The starting design is a nanobody modelled against the molybdopterin synthase sulfur carrier subunit from Chloroflexota, which it meets with all three CDR loops and part of its framework. The structures and binding effects described here all come from computation, with none measured.

The target's sequence is: MITVTVRFFAGHRDIVGRAEAQYTLTEGTTLGQLWEQLIAEYPRLAGYTGRLLFAVNQQFAQPATVLSDGDEVAFIPPVSGGRSDDV

The nanobody starts as: QVQLVESGGGLVQAGGSLRLSCVVSGSVSSIFLMGWYRQAPGKQRELVAAILGGGSTGYVDSVKGRFTISKDNAKKTVYLQMNSLKPEDTADYFCNLIQDEGPENAVWGQGTQVTVSS

Folding the sequences together gives this model.
Amino acid sequence: MITVTVRFFAGHRDIVGRAEAQYTLTEGTTLGQLWEQLIAEYPRLAGYTGRLLFAVNQQFAQPATVLSDGDEVAFIPPVSGGRSDDV
Amino acid sequence: QVQLVESGGGLVQAGGSLRLSCVVSGSVSSIFLMGWYRQAPGKQRELVAAILGGGSTGYVDSVKGRFTISKDNAKKTVYLQMNSLKPEDTADYFCNLIQDEGPENAVWGQGTQVTVSS
Repeated sequence: MITVTVRFFAGHRDIVGRAEAQYTLTEGTTLGQLWEQLIAEYPRLAGYTGRLLFAVNQQFAQPATVLSDGDEVAFIPPVSGGRSDDV
Repeated sequence: QVQLVESGGGLVQAGGSLRLSCVVSGSVSSIFLMGWYRQAPGKQRELVAAILGGGSTGYVDSVKGRFTISKDNAKKTVYLQMNSLKPEDTADYFCNLIQDEGPENAVWGQGTQVTVSS
């Protein structure tokens, strides 16, 4: 088991209701698998899939990145207004 | 309050270069991310490049190898060096700041126009 800290910004913070949380995960869990787990917990996050950046320990990372114990994970949403269309 | 001021946009020929600057002013205690976004007419605003507080940089595929984001923490300034410019890079470029905490943790500048002529 590993423990990671997830930070939430902008619309993600509003959906989850807090700026950060700790998660206990199975060893070998990837960043993308963690994102899928968060969507299962907070279905409103699903709309951001494919429109966000992933970071681990203040470095941009890909969904296939395997997480380690003590990692700091960030899911960085597109900026506010991403659902509002100009036309 | 926190303010962002972009500068350095203008008209440039294809193949040319521009350097955008974004100066942060006001009371900023901790910066998580600074980034450049662009919006072409009729399109959604899209990420171009970002730099995290720890110095890691990220780019969209269409600008990799041509654009470089950098920062000067002492001047609270973020730069976007744009080389080998193409007409499809024409857009309004916006600076963005995300802070670690605070009631206003996402801040935008007013934008600077970049026009690339063929």

Residues are numbered sequentially along each chain, without an antibody scheme. The binder's F32, L33 and I98 cover a hydrophobic patch formed by target F9, A74 and I76. CDR2 runs along target Q58, Q59 and F60, while D100 in CDR3 forms a salt bridge with target R7. Framework residues L47 and W108 rest on target L53 and V79. Each mutant is made from, and compared with, the baseline, meaning the best design so far.

What happens with S56→E in CDR2 and I98→P in CDR3? Predicted binding is reduced, and no reliable pose emerges. In the baseline, S56 lies against target Q59 and hydrogen-bonds to the backbone of F60, while I98 touches target F9. Glutamate may be too long for that bond, or proline may distort CDR3.

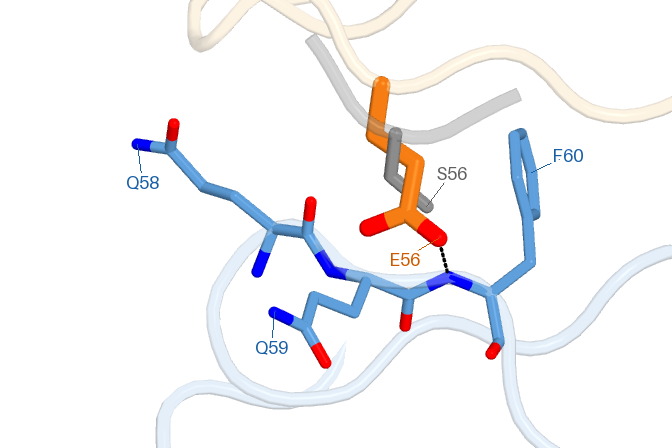
S56→E beside target Q58, Q59 and F60, with the old side chain gray, the new one orange and target residues blue. These views use one predicted model apiece and draw its polar contacts as dashes; some don't hold up in repeat predictions, and the text doesn't count them.

How does E104→F in CDR3 fare? It leaves predicted binding about unchanged and is not kept. The glutamate has no lasting partner, whereas the ring lies against target R7 and F9. The pose shifts, and the backbone of binder P103 hydrogen-bonds to target R13. New contacts alone need not make a better design.

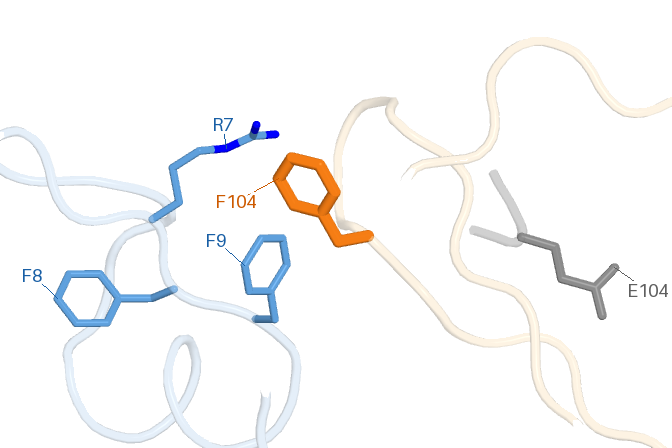
E104→F near target R7, F8 and F9, with the old binder laid onto the new pose.

What about S56→T with G102→A in CDR3? The pair reduces predicted binding, and the nanobody cannot be placed with confidence. Threonine retains a hydroxyl, but its branch may disturb the bond to target F60. Alternatively, G102, which only grazes target R13, may supply flexibility that the loop needs.

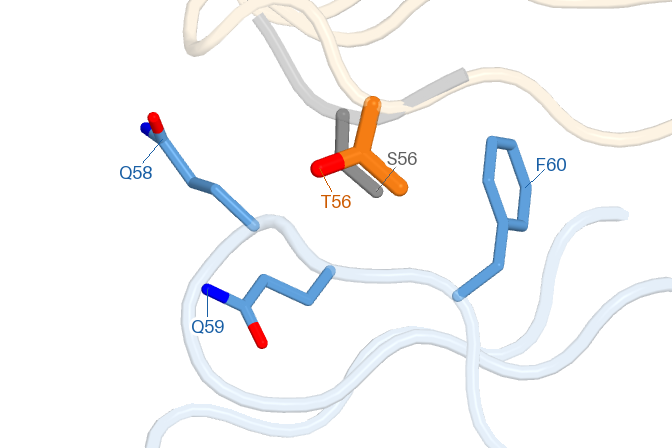
S56→T beside target Q58, Q59 and F60.

What follows from L33→R in CDR1 together with G102→H? Predicted binding is reduced, with no dependable pose to inspect. L33 normally sits on target I76, a nonpolar surface that would probably suit a charged arginine poorly. The bulkier histidine near target R13 could also contribute.

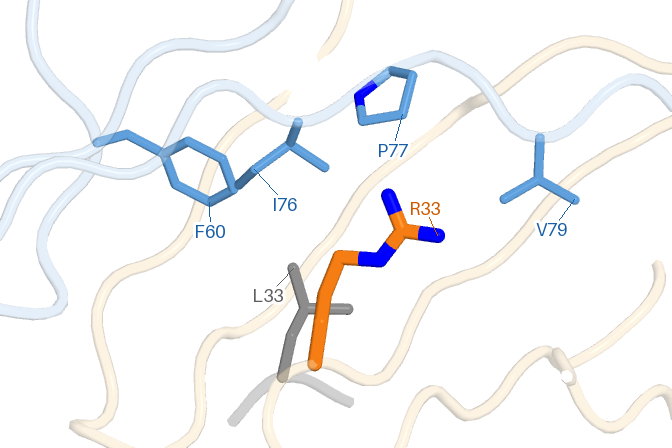
L33→R near target F60, I76, P77 and V79.

How does the design respond to F32→I in CDR1 and G54→N in CDR2? This mutant has reduced predicted binding and an uncertain placement. Isoleucine may be unable to span target F9, A74 and I76 as the ring does. Asparagine may also alter the turn where G54's backbone hydrogen-bonds to target Q58.

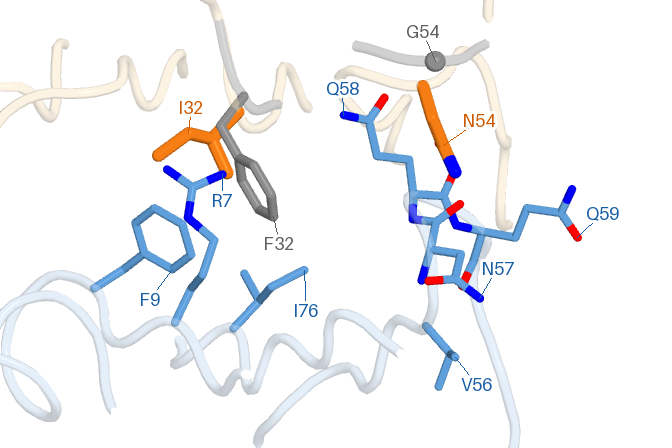
F32→I and G54→N, laid onto the earlier pose, with target R7, F9, I76 and V56 through Q59.

Does G53→N in CDR2 make a difference? Predicted binding is essentially unchanged, so the baseline stays. Glycine and asparagine both merely brush target Q58, and the added amide appears to find nothing useful to do.

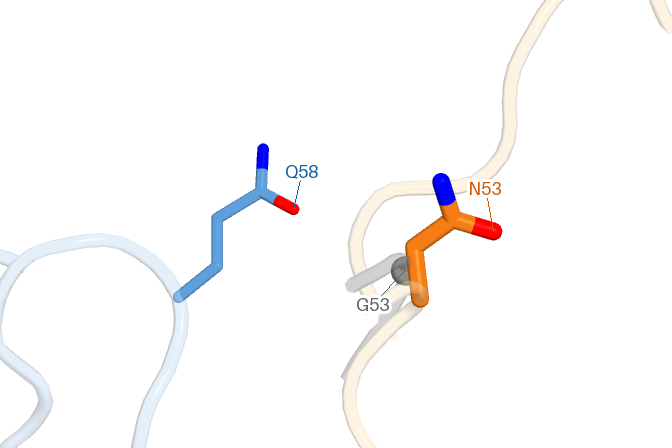
G53→N beside target Q58.

And G58→K, further along CDR2? Predicted binding is improved, and this mutant becomes the baseline. Where glycine hardly reaches target F60, lysine lies against both F60 and L53 of the target. Despite its charged tip, lysine has a long hydrocarbon stem, which probably helps by covering these nonpolar side chains.

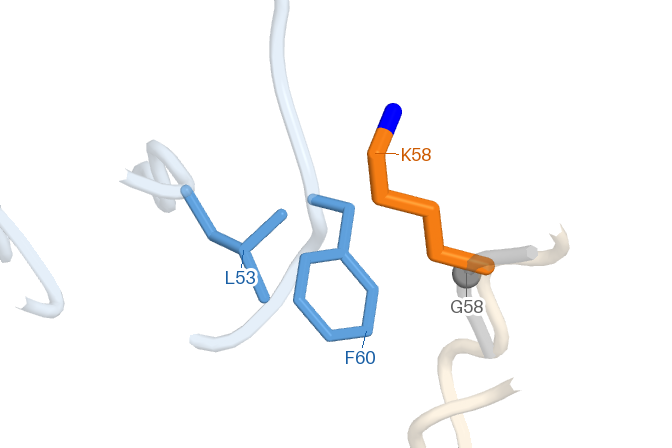
G58→K beside target L53 and F60.

What comes of combining S56→D and I98→L? Together they improve predicted binding, and both are carried forward. Aspartate keeps the contact with target Q59 and the bond to F60's backbone, and now also packs against F60. Leucine holds on to target F9 and extends to I76. Elsewhere, binder Y37 and R45 meet target V79 and binder G53's backbone bonds to target Q58, although binder A50 leaves F60. The fit seems closer overall, but neither edit can take the credit alone.

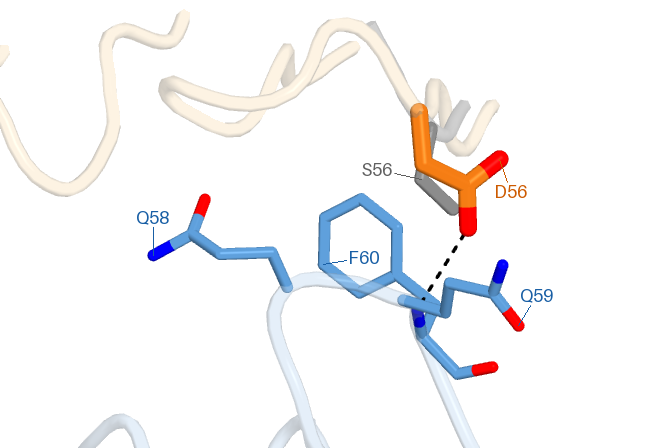
S56→D beside target Q58, Q59 and F60.

What does lengthening a CDR3 acid, D100→E, do? Predicted binding stays about level, and D100 is retained. Either acid rests against target R7 and forms a salt bridge with it, so this pairing seems to tolerate the extra length.

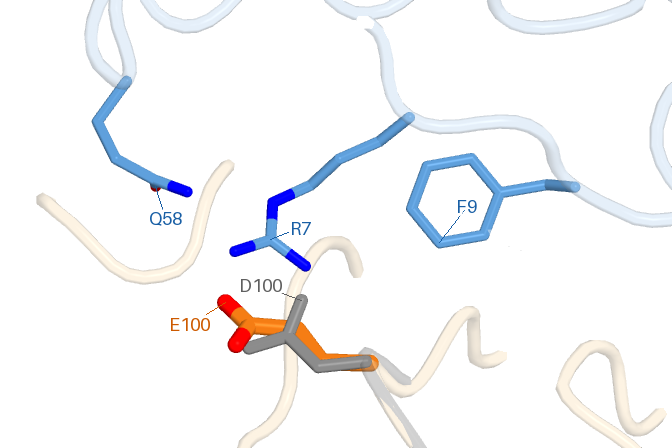
D100→E near target R7, F9 and Q58.

How about D56→V in CDR2? The edit reduces predicted binding. Valine still touches target F60, but it cannot hydrogen-bond to that residue's backbone and it loses Q59. Binder G54 also gives up its bond to target Q58, while D100 gains a backbone bond to target R7. This suggests that position 56 needs a polar group as well as packing.

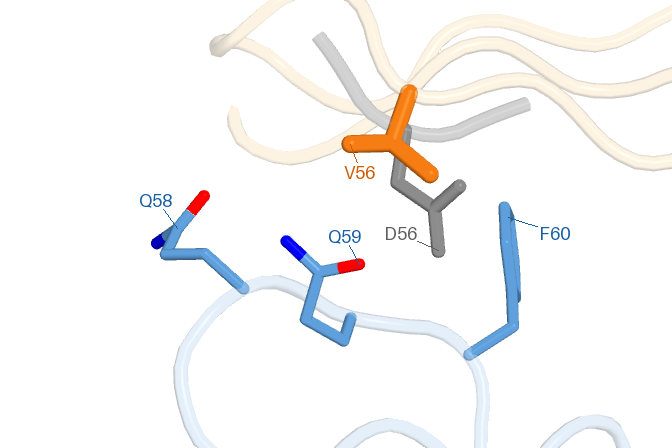
D56→V beside target Q58, Q59 and F60.

What if D56→N is paired with L98→A? Predicted binding is reduced. Asparagine preserves the bond to target F60's backbone and adds one to Q59, but no longer packs against F60. Alanine reaches target F9 but falls short of I76. Thinner packing at either site, or the missing charge, could be responsible.

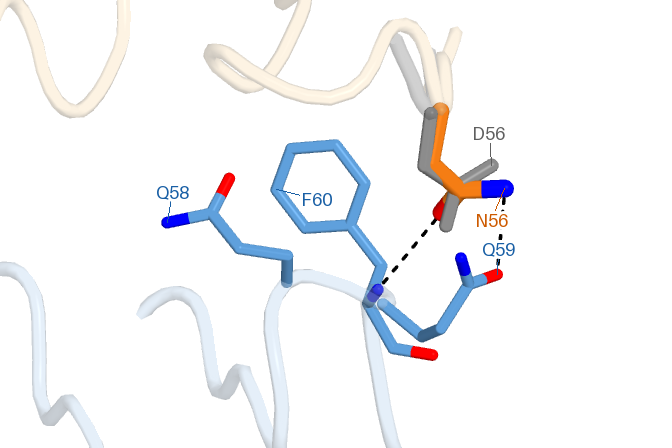
D56→N beside target Q58, Q59 and F60.

Where do the neighbouring CDR2 edits L52→M and G53→Y lead? They lead to reduced predicted binding. Methionine keeps target Q58 and F60 but loses Q59, and tyrosine finds no stable partner. The backbone bonds from binder positions 53 and 54 to target Q58 disappear, as does binder L33's contact with target I76, suggesting that the loop seats less well.

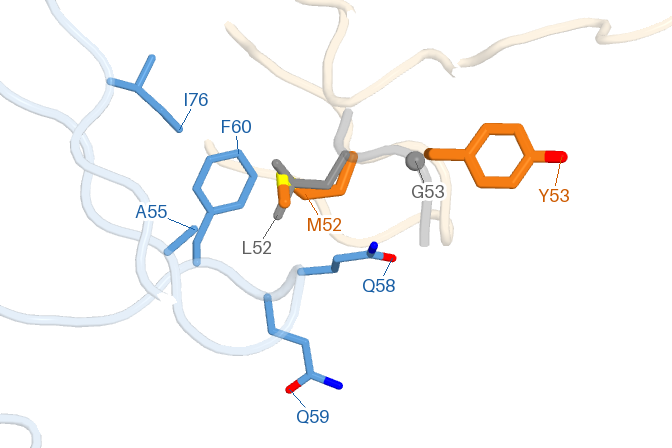
L52→M and G53→Y near target A55, Q58, Q59, F60 and I76.

What is the effect of F32→P in CDR1? Predicted binding is reduced. Proline keeps none of the ring's contacts with target F9, A74 and I76, and the nanobody shifts. Binder L33 comes away from target F60 and I76, and binder R45 from V79, while framework Y37 and Q44 meet target G82 and R83. The ring therefore looks like an anchor for the pose.

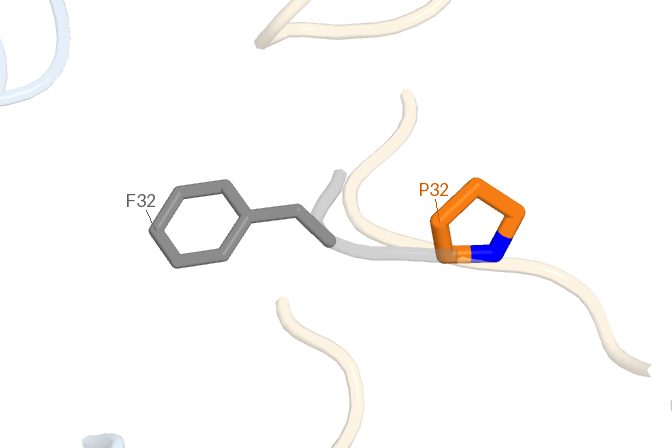
F32→P, with the old binder laid onto the new pose and no target residue close enough to draw.

How do G54→N and G102→Y fare together? Replacing these glycines reduces predicted binding. N54 still bonds to target Q58, but Y102 loses the backbone bond that G102 makes to target R13 in this baseline. Binder P103 gains target F9 and A10, yet binder R45, G53 and L98 lose their holds on V79, Q58 and I76, respectively. One or both glycines may permit a loop shape that larger residues disturb.

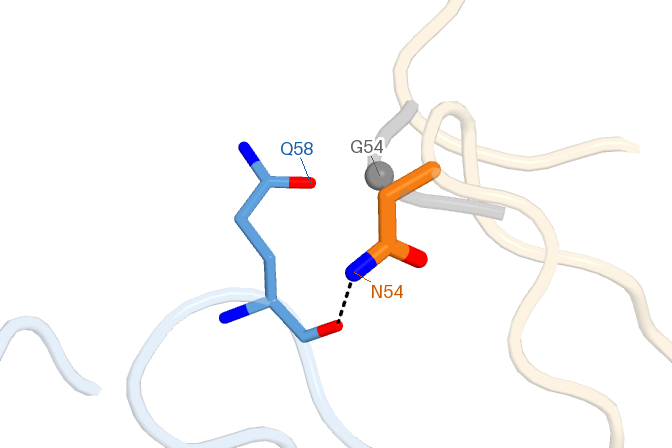
G54→N beside target Q58.

What does G53→R bring to CDR2? Predicted binding is improved, and the edit joins the baseline. The backbone bond to target Q58 survives, while binder F32 gains target R7 and binder L52 gains target A55. The new arginine itself sits near the like charge of target R7, so its own contacts do not explain the result. The benefit may come from the packing around it.

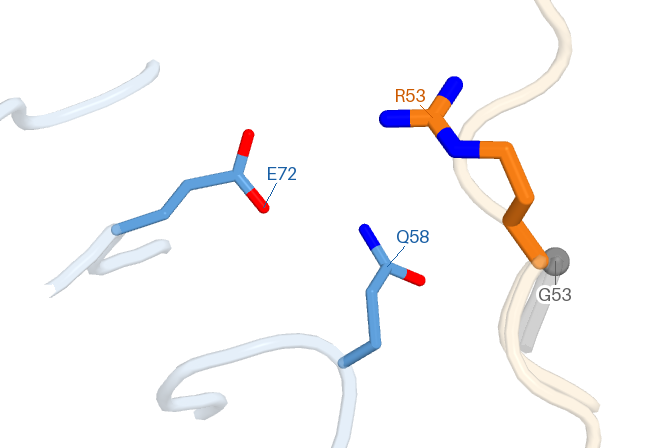
G53→R near target Q58 and E72.

What about L52→R next door? Predicted binding is greatly reduced. Arginine forms a salt bridge with target E72 and a hydrogen bond to the backbone of target N57, but gives up leucine's contacts with A55 and Q59. Binder F32 also loses target R7, and binder R53 its bond to Q58. The new polar links probably cannot repay the cost of pushing a large, charged group into a site that fits leucine.

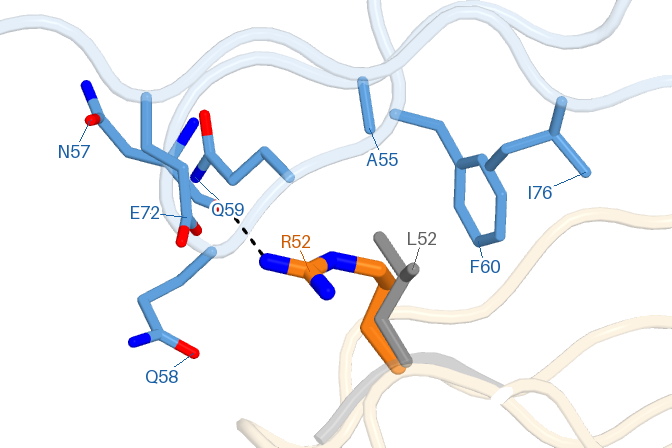
L52→R among target A55, N57, Q58, Q59, F60, E72 and I76.

Does shortening a CDR3 acid, E101→D, matter? Predicted binding is about unchanged, and E101 stays. Glutamate lies near the like charge of target E20, whereas aspartate forms a salt bridge with target R13. That exchange looks favorable, and the contacts do not explain why it brings no gain.

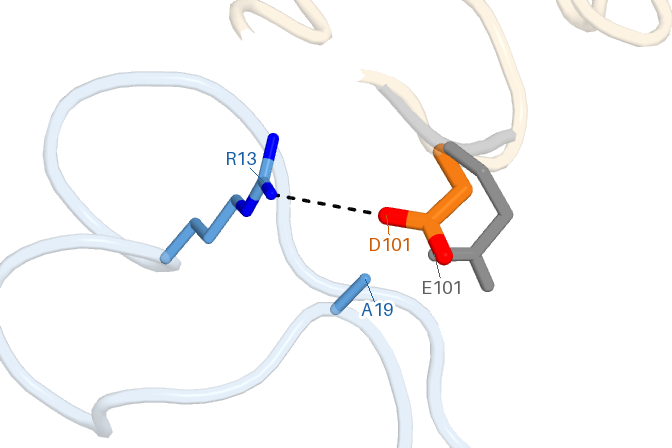
E101→D near target R13 and A19.

The best design overall carries G53→R, S56→D, G58→K and I98→L. Its predicted binding is greatly improved over the start, and its interface is modelled with moderate confidence.

Its sequence is: QVQLVESGGGLVQAGGSLRLSCVVSGSVSSIFLMGWYRQAPGKQRELVAAILRGGDTKYVDSVKGRFTISKDNAKKTVYLQMNSLKPEDTADYFCNLLQDEGPENAVWGQGTQVTVSS

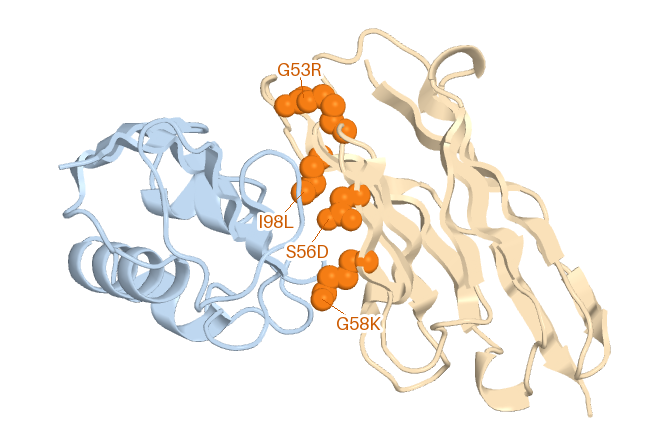
The final complex, with the target pale blue, the binder pale orange and side chains that differ from the start as orange spheres.

Against this target, the predictions favor a binder that covers F9, A74 and I76 with nonpolar side chains: an aromatic ring at position 32, supported by leucines at 33 and 98. Along target Q58 to F60, they favor leucine at binder position 52, a short hydrogen-bond acceptor such as aspartate at 56, and a long side chain such as lysine at 58. Arginine suits binder position 53, with the backbone there and at G54 bonding to target Q58. Either acid at binder position 100 pairs with target R7, while framework Y37, R45 and W108 cover target V79. The predictions argue against proline at 32, arginine at 52 and valine at 56, and, less certainly because those edits come in pairs, against replacing the binder's G54 or G102. An added salt bridge is not expected to help if it costs existing packing and backbone hydrogen bonds.